Antibody Fv variants against the putative mRNA interferase YoeB

The target was the putative mRNA interferase YoeB from Bacteroidota. Its site was a mostly helical surface beside the N-terminal strand, with hydrophobic side chains bordered by lysines and other charged residues.

Target sequence: MYNIDFTSYALEDLAKLKKSEPKAFKKVTKLIEELRTHPEMGTGHPKPLGSNRVGEWSRKITDKHRLIYTIDNEQIIVLVISAYGHYDDK

Starting heavy chain (HC) and light chain (LC) variable domains: VH: EVQLVQSGAEVKKPGSSVKVSCKASGYTFTNHFISWVRQAPGQGLEWMGEINPDNGYTYYAQKFQGRVTITADESTSTAYMELSSLRSEDTAVYYCARDKDETRLGFAYWGQGTLVTVSS VL: NFMLTQPHSVSESPGKTVTISCTRSSGSTINEFLQWYQQRPGSAPTTVIYRASIRSSGVPDRFSGSIDSSSNSASLTISGLKTEDEADYYCQSYEFSSLYHVFGGGTKLTVL

Predicted complex (target, then binder):
């Protein structure tokens, strides 16, 4: 099973969802649980990102929000980078 | 100044229910979560659940799922915890606690505690 | 299966230094969202450290907190021990996958 790490930014994102969007928060916690066993497949349409975000993965939380993370298969660690908003917003 | 004032001690029989109140003052009640934490005599702290008073959404520890109900009344700035099907093992001091800040990950203010004794 | 393990008790003489550990079992790496609470006999808990290392208002600077990622543990260090420091101390963190606040088992500090 993978160990799950969080950036400080990701923890702040999760706190925003917990306060303001409890359904999105519940969804993201299910996605995070899946990352422990199958970070490359499962719910939320997991996909690797390209271009300037090579090495990052995305899962859909809601239409407005994406879970962004990296996978280290050598250390067996998933790092959650962000959980609020969409990575294509400028 | 932030204060959380709880209802008084209660003595209950096994199989009954208890409802403890927590009246908040000194801040905007809907801006912060209220958690309930209990402590059996000589034992540690045990988180039971929490509520967001702004939208009424609750989170419960699995151990208490089905027995605990946490509610909030915005008009009186009061949170409630009701624990049903009481057993002697539920004898404890019950605390309400307000979250620290927008992270919702820790507690800043605690009520004085309410002793609930369950005895036959 | 997330747990925070603390020593059951520690003791030390006035003026000395004590360290109380809080070790996370598994599932996630320990992070700065960890709190320390002090509870004196007959009283409600009070927060002494938040965000692993930041003292709450009114807490003396002889209280400090730290994290050691290599041992997956946090520490509360109290220097210049005073008899008023005699209390129970709890660490606490949050588990996102289960939606739980988790307390350590508590450590009784005795000042002899």
């Amino acid at each position: 099973m993978y160990n799950i790490d969080f950036t400080s930014y990701a923890l702040e994102d999760l706190a925003k969802l917990k306060k303001s969007e409890p359904k999105a928060f519940k969804k993201v916690t299910k996605l995070i649980e899946e990352l422990r066993t199958h970070p490359e497949m499962g719910t939320g349409h997991p996909k690797p990102l390209g271009s300037n975000r090579v090495g990052e993965w995305s899962r859909k939380i809601t239409d407005k929000h994406r879970l962004i993370y990296t996978i280290d298969n050598e250390q067996i660690i998933v790092l959650v980078i962000s959980a609020y908003g969409h990575y294509d917003d400028k | 100044e932030v204060q959380l004032v709880q209802s008084g001690a209660e003595v209950k029989k096994p199989g009954s229910s208890v409802k403890v109140s927590c009246k908040a003052s000194g801040y905007t009640f809907t801006n912060h979560f209220i958690s309930w934490v209990r402590q059996a005599p000589g034992q540690g702290l045990e988180w039971m659940g929490e509520i967001n008073p702004d939208n009424g959404y609750t989170y419960y520890a699995q151990k208490f799922q089905g027995r605990v109900t946490i509610t909030a009344d915005e008009s009186t700035s009061t949170a409630y915890m009701e624990l049903s099907s009481l057993r002697s093992e539920d004898t404890a001091v019950y605390y309400c606690a307000r979250d620290k800040d927008e992270t919702r990950l820790g507690f800043a203010y605690w009520g004085q505690g309410t002793l609930v004794t369950v005895s036959s | 299966n997330f747990m925070l393990t603390q020593p059951h008790s520690v003791s030390e003489s006035p003026g000395k230094t004590v360290t109380i550990s809080c070790t996370r079992s598994s599932g996630s790496t320990i992070n700065e969202f960890l709190q320390w609470y002090q509870q004196r006999p007959g009283s409600a808990p009070t927060t002494v450290i938040y965000r692993a290392s930041i003292r709450s208002s009114g807490v003396p600077d002889r209280f400090s907190g730290s994290i050691d990622s290599s041992s997956n543990s946090a520490s509360l260090t109290i220097s210049g021990l005073k008899t008023e420091d005699e209390a129970d101390y709890y660490c606490q963190s949050y588990e996102f996958s289960s939606l739980y606040h988790v307390f350590g088992g508590g450590t009784k500090l005795t000042v002899l």

All structures and binding effects here were predicted by computation, and none was measured. Numbering is sequential along each chain, and binder residues always carry HC or LC.

In the starting model, the heavy chain gathered around target K18 and K19, while the light chain covered the hydrophobic patch of target F6, L11, L14 and F25 and reached the strand. Each design was made from the best design so far and compared with it.

The first design, HC F33L, was predicted to be severely damaging. The phenylalanine in CDR-H1 had rested against target K18 and K19, and with leucine the complex could not be modelled reliably. A flat ring probably supported the long hydrocarbon stems of these lysines better than a smaller, branched side chain could. The starting design was retained.

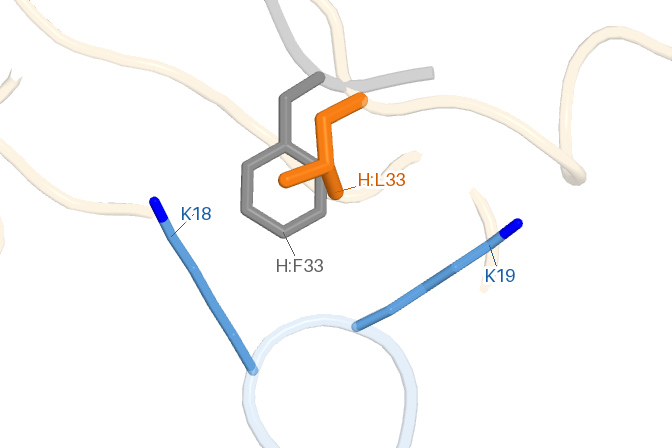
HC F33L is shown with the old side chain in gray, the new one in orange, and target K18 and K19 in blue. Here and below, any dashes link polar atoms that lie close in one sampled model; some don't hold up in repeat predictions, and the text doesn't count them.

HC T103I with LC F33S outperformed the starting design in silico. In CDR-H3, threonine had only grazed target A15, whereas isoleucine packed against target K18, a residue on which HC R104 stopped packing. In CDR-L1, serine gave up the ring's contact with target L11, and LC E32 came to lie against that leucine. The added hydrocarbon beside the lysine stem may have helped, but neither edit was tested alone. Both were carried forward.

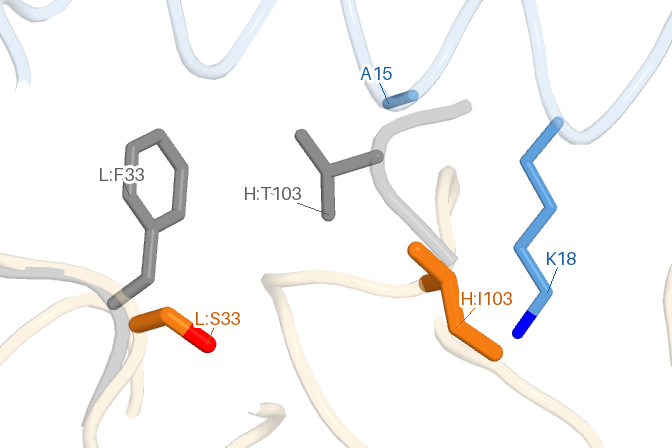
HC T103I and LC F33S are shown with target A15 and K18, the old binder superimposed on the new pose.

HC E50Y was predicted to be tolerated, leaving the design about level with the best so far. The CDR-H2 glutamate had formed a salt bridge with target K18, while tyrosine merely brushed target L11. The binder also adopted a different pose, so this result did not show that the salt bridge was dispensable in the original arrangement. The edit was not kept.

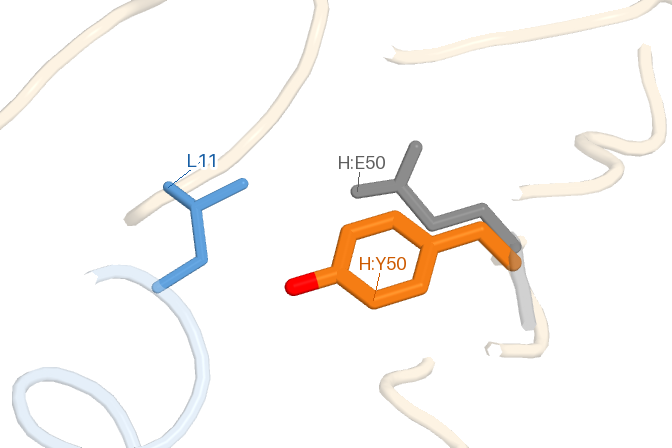
HC E50Y appears with target L11, the old binder overlaid on the new pose.

HC K100F was predicted to be advantageous. Neither lysine nor phenylalanine at this CDR-H3 position made a lasting contact with the target, but HC L105 now packed against target A15 and LC S33 against target L11. The benefit was therefore probably indirect, perhaps through a change in loop shape or less positive charge facing a lysine-rich site. This became the best design so far.

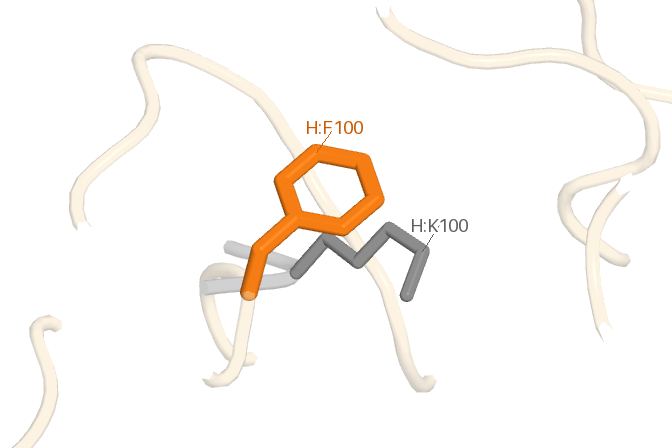
HC K100F is shown with no target residue near enough to draw.

A design combining HC N55F and HC Y57G underperformed by a wide margin in silico. Both edits lay in CDR-H2. Phenylalanine lay against target S20, where asparagine had skimmed target K19 and P22, but glycine replaced none of the tyrosine's packing on target P22 and K26. HC R104 gained contacts, while HC Y59, HC L105 and LC L99 lost packing. Removing the ring and loosening the loop was a plausible cause, although the edits could not be separated. Both were dropped.

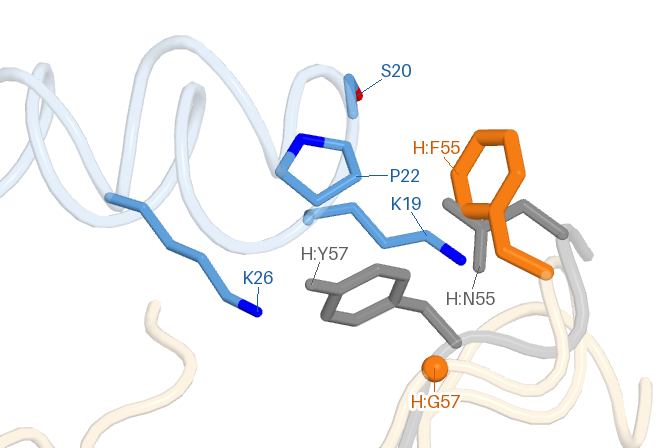
HC N55F and HC Y57G are drawn with target K19, S20, P22 and K26.

Together, HC F33Y and LC Y94E were predicted to destabilize the complex greatly. The new CDR-H1 tyrosine preserved the packing on target K18 and K19 and added a hydrogen bond to the backbone of target K18. In CDR-L3, however, glutamate lost the old ring's hold on target K18 and F25, and LC S33 also left target L11. The contacts pointed toward the lost light-chain aromatic, without proving the heavy-chain edit harmless. Neither was kept.

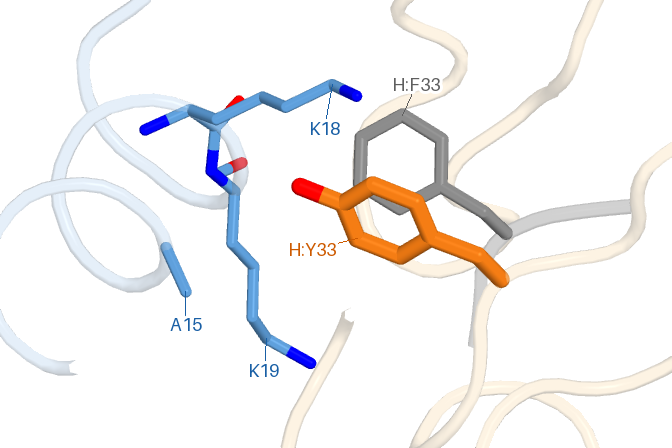
HC F33Y is shown beside target A15, K18 and K19.

HC E50Q was far inferior by the score. Glutamine is close to glutamate in size but lacks the charge for a salt bridge with target K18, and no dependable pose emerged. This suggested that the charge mattered to the original binding arrangement, and that the earlier tyrosine had escaped the penalty by settling into another one. The glutamate stayed.

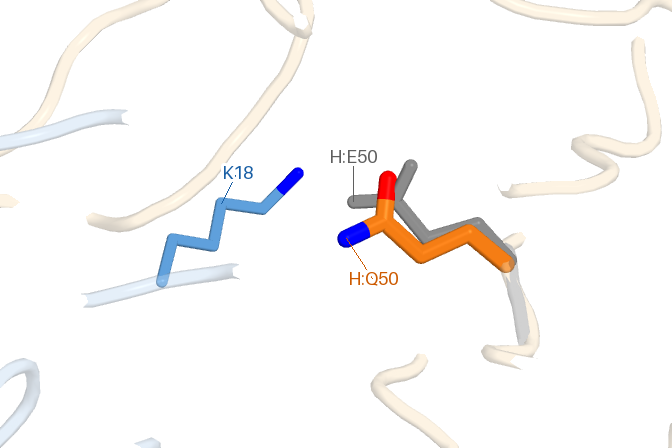
HC E50Q is shown with target K18, the variant placed on the earlier design's pose.

The pairing of HC I103P with LC L99N was predicted to be harmful. In the best design so far, the isoleucine had touched target A15, K16 and K19. Proline packed on target A15 and K18, with a backbone hydrogen bond to the latter. In CDR-L3, leucine had spanned target F25, K26 and T29, but asparagine held only the phenylalanine. HC L105, LC S33 and LC F96 also lost packing, so thinner hydrophobic coverage may have outweighed the new bond. The pair was discarded.

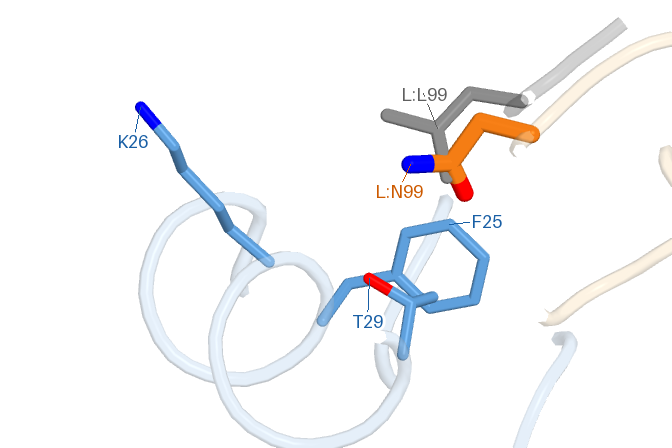
LC L99N appears alongside target F25, K26 and T29.

LC E32Y underperformed in silico. The CDR-L1 glutamate had packed against target S8 and hydrogen-bonded to it, whereas tyrosine made only glancing contact with target S8 and L11. HC R104 also came close to the like charge of target K19. A carboxylate is a good acceptor for a serine hydroxyl, and the bulky ring apparently could not reproduce that fit. The edit was set aside.

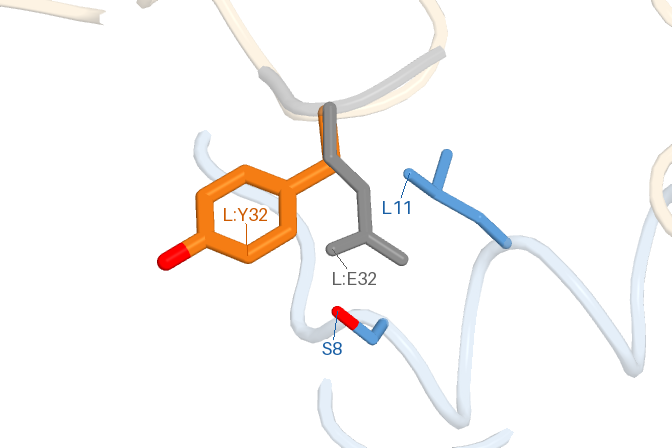
LC E32Y is drawn with target S8 and L11.

LC G27W was predicted to be harmless, though it brought no clear gain. The CDR-L1 glycine had used its backbone to hydrogen-bond with target N3 and R36, while tryptophan packed against target R36. An indole can lie favorably along an arginine, which may have repaid the lost bonds. The best design so far was unchanged.

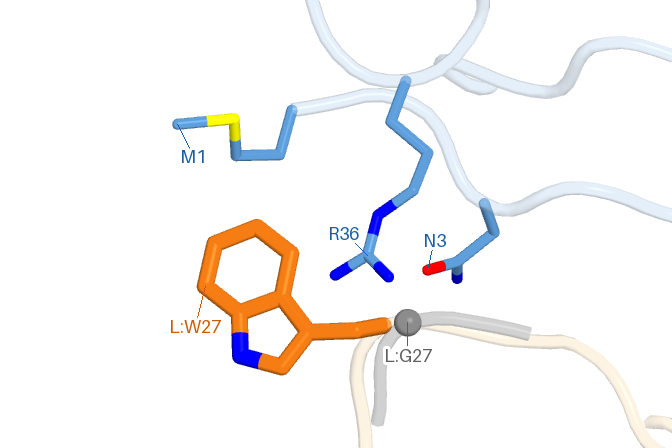
LC G27W is shown near target M1, N3 and R36.

LC G27A, at the same position, was inferior by the score. Alanine also lost the backbone hydrogen bonds, but only brushed target Y2, N3, I4 and R36. Farther away, HC Y59 and HC L105 lost packing, while HC R104 gained a backbone hydrogen bond to target K18. Glycine perhaps allowed a backbone placement that side chains disturbed, and a methyl group, unlike an indole, offered little in return. Glycine was retained.

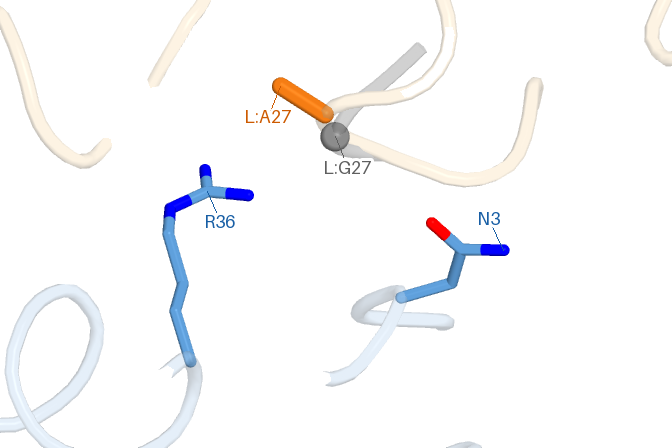
LC G27A is shown near target N3 and R36.

HC R104D plus LC L99N was predicted to be damaging. Neither arginine nor aspartate at the CDR-H3 position engaged the target steadily, so reversing the charge produced no salt bridge. The light-chain asparagine scarcely reached target F25, where leucine had covered target F25, K26 and T29. HC Y57 also lost target K26, and LC S33 lost target L11. LC L99N had now shed packing in two unfavorable designs, which made it a suspect, although it was never tested alone. Neither edit was carried forward.

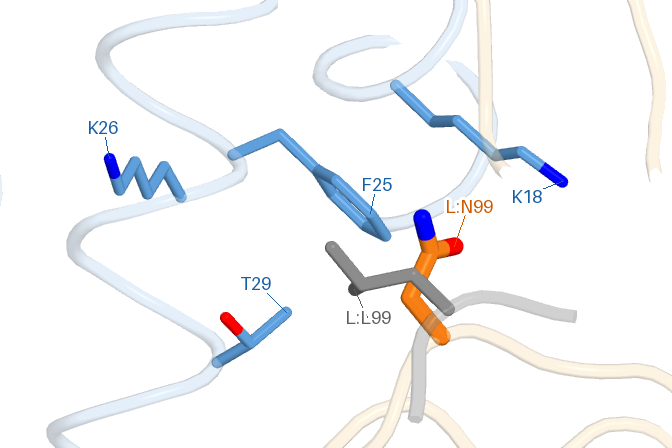
LC L99N is drawn with target K18, F25, K26 and T29.

LC F96Q was predicted to destabilize the complex severely. This CDR-L3 phenylalanine had sat among target F6, L11, L14, F25 and T29, in the middle of the hydrophobic patch. Glutamine reached only target F6 and L14, and HC L105, LC S33 and LC Y94 lost packing as well. A polar amide is costly to bury and presumably filled this space poorly. As a single edit, it gave direct support for keeping the phenylalanine.

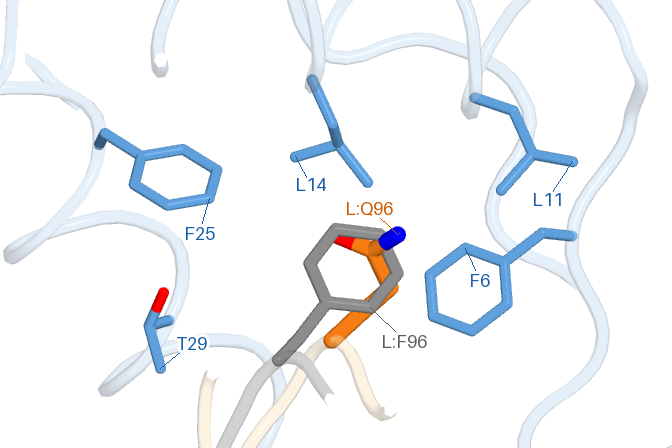
LC F96Q appears among target F6, L11, L14, F25 and T29.

With HC N55L and LC S26F, the design underperformed in silico. Leucine turned a faint contact with target P22 into packing, while the CDR-L1 phenylalanine, like the serine before it, hardly met target N3. HC R104 gained contacts with target A15 and K18, as HC L105 and HC Y59 lost theirs with those residues. These exchanges did not clearly explain the result, and both edits were dropped.

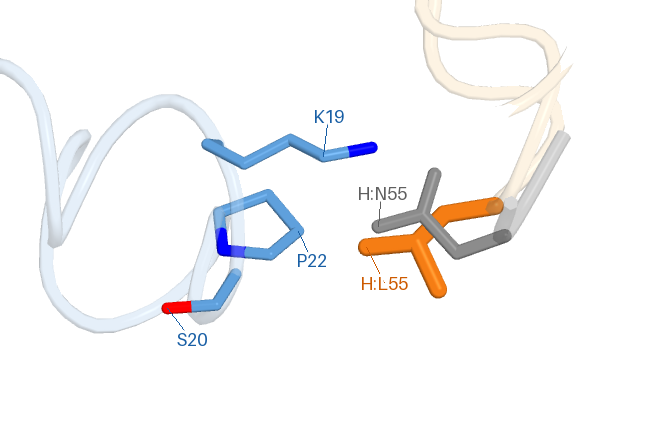
HC N55L is shown with target K19, S20 and P22.

HC N31M combined with LC Y94N was predicted to be harmful. The CDR-H1 hydrogen bond to target K19 came from the binder's backbone and survived the change to methionine. The light-chain asparagine lost the tyrosine's packing on target K18 and F25. Elsewhere, HC Y59, LC T29 and LC L99 gained contacts, while HC Y57, HC L105 and LC N31 lost some. As with the earlier glutamate, a smaller polar residue seemed a poor substitute for LC Y94, though both tests included another edit. The pair was not adopted.

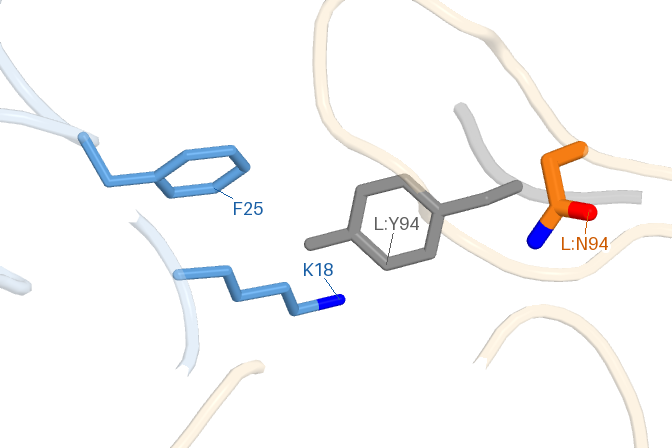
LC Y94N is drawn beside target K18 and F25.

The design carrying HC Y57E and LC E32Q was inferior by the score. The new glutamate kept the packing on target P22 and formed a salt bridge with target K26, and HC N52 gained a hydrogen bond to target K19. Against that, the light-chain glutamine lost the hydrogen bond to target S8, only grazing that residue and target L11. HC Y59 came away from target K18, and LC L99 from target K26. The new charge pair apparently did not cover these losses, and neither edit was kept.

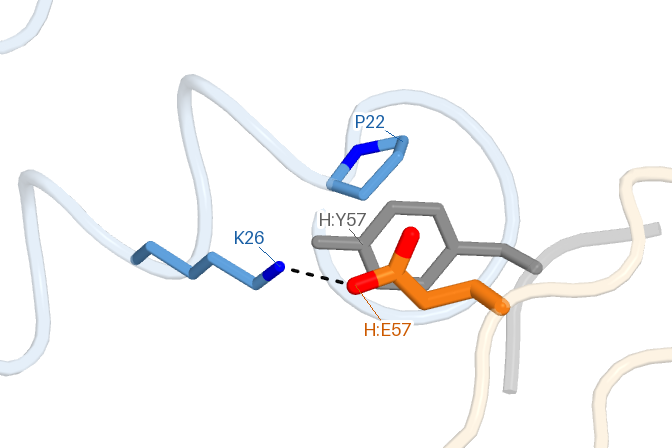
HC Y57E appears with target P22 and K26.

HC R104N with LC L99E was predicted to be helpful. Where arginine had made no persistent contact, asparagine packed on target A15 and K18, hydrogen-bonded to the backbone of target A15, and used its own backbone to bond with target K18. The light-chain glutamate preserved the packing on target F25 and T29, adding a salt bridge to target K26 and a hydrogen bond to target T29. Being longer than the asparagine tried there, it could plausibly cover the surface and still reach the lysine. HC Y57 lost target K26 and HC Y59 lost target K18. Both edits were carried forward, with their separate shares unknown.

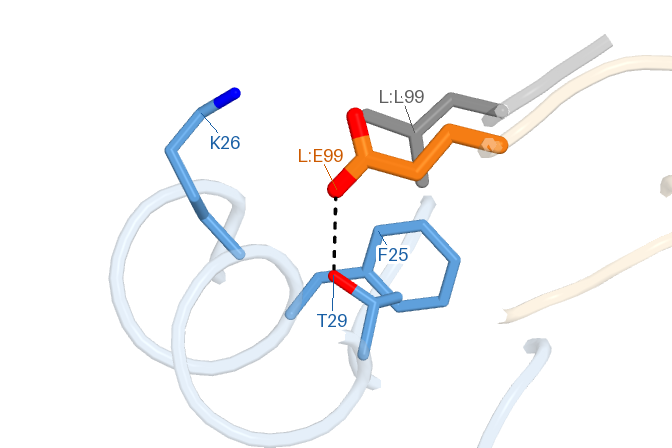
LC L99E is shown with target F25, K26 and T29.

That design was the best overall and far superior to the start by the score. It carried HC K100F, HC T103I, HC R104N, LC F33S and LC L99E, and its interface was modelled with confidence.

Final sequences: VH: EVQLVQSGAEVKKPGSSVKVSCKASGYTFTNHFISWVRQAPGQGLEWMGEINPDNGYTYYAQKFQGRVTITADESTSTAYMELSSLRSEDTAVYYCARDFDEINLGFAYWGQGTLVTVSS VL: NFMLTQPHSVSESPGKTVTISCTRSSGSTINESLQWYQQRPGSAPTTVIYRASIRSSGVPDRFSGSIDSSSNSASLTISGLKTEDEADYYCQSYEFSSEYHVFGGGTKLTVL

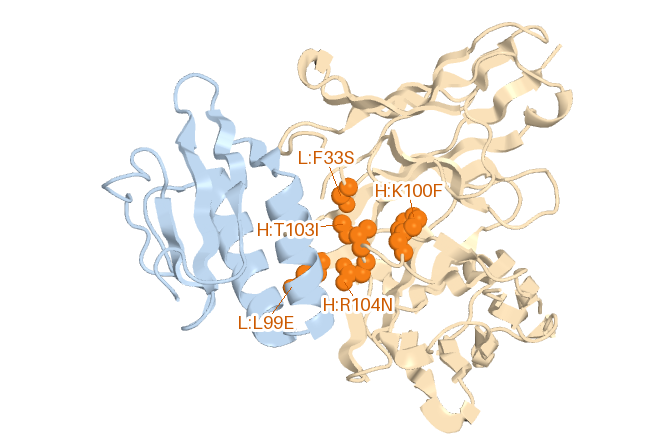
The whole final complex is shown with the target in pale blue, the binder in pale orange, and side chains that differ from the start as orange spheres.

Taken together, the predictions favored a binder that held both the hydrophobic patch and the neighboring lysines. The patch called for a large nonpolar ring, supplied by LC F96, with LC Y94 probably helping by bridging target F25 and K18. Target K18 and K19 called for an aromatic face at HC F33 and, in this pose, a negative charge at HC E50. Single edits also supported the carboxylate of LC E32 beside target S8, and LC G27 at the strand, where tryptophan was tolerated but alanine was unfavorable.

Paired edits gave less certain support to hydrophobic HC I103 and hydrogen-bonding HC N104 near target A15, a small LC S33, the ring of HC Y57 over target P22, and an acidic LC E99 long enough to pack on target F25 while reaching target K26. HC F100 was favored without any steady target contact. The predictions argued against replacing the interface aromatics with smaller or polar residues, swapping HC E50 for its neutral amide, or accepting a new hydrogen bond or salt bridge at the cost of broad losses in packing.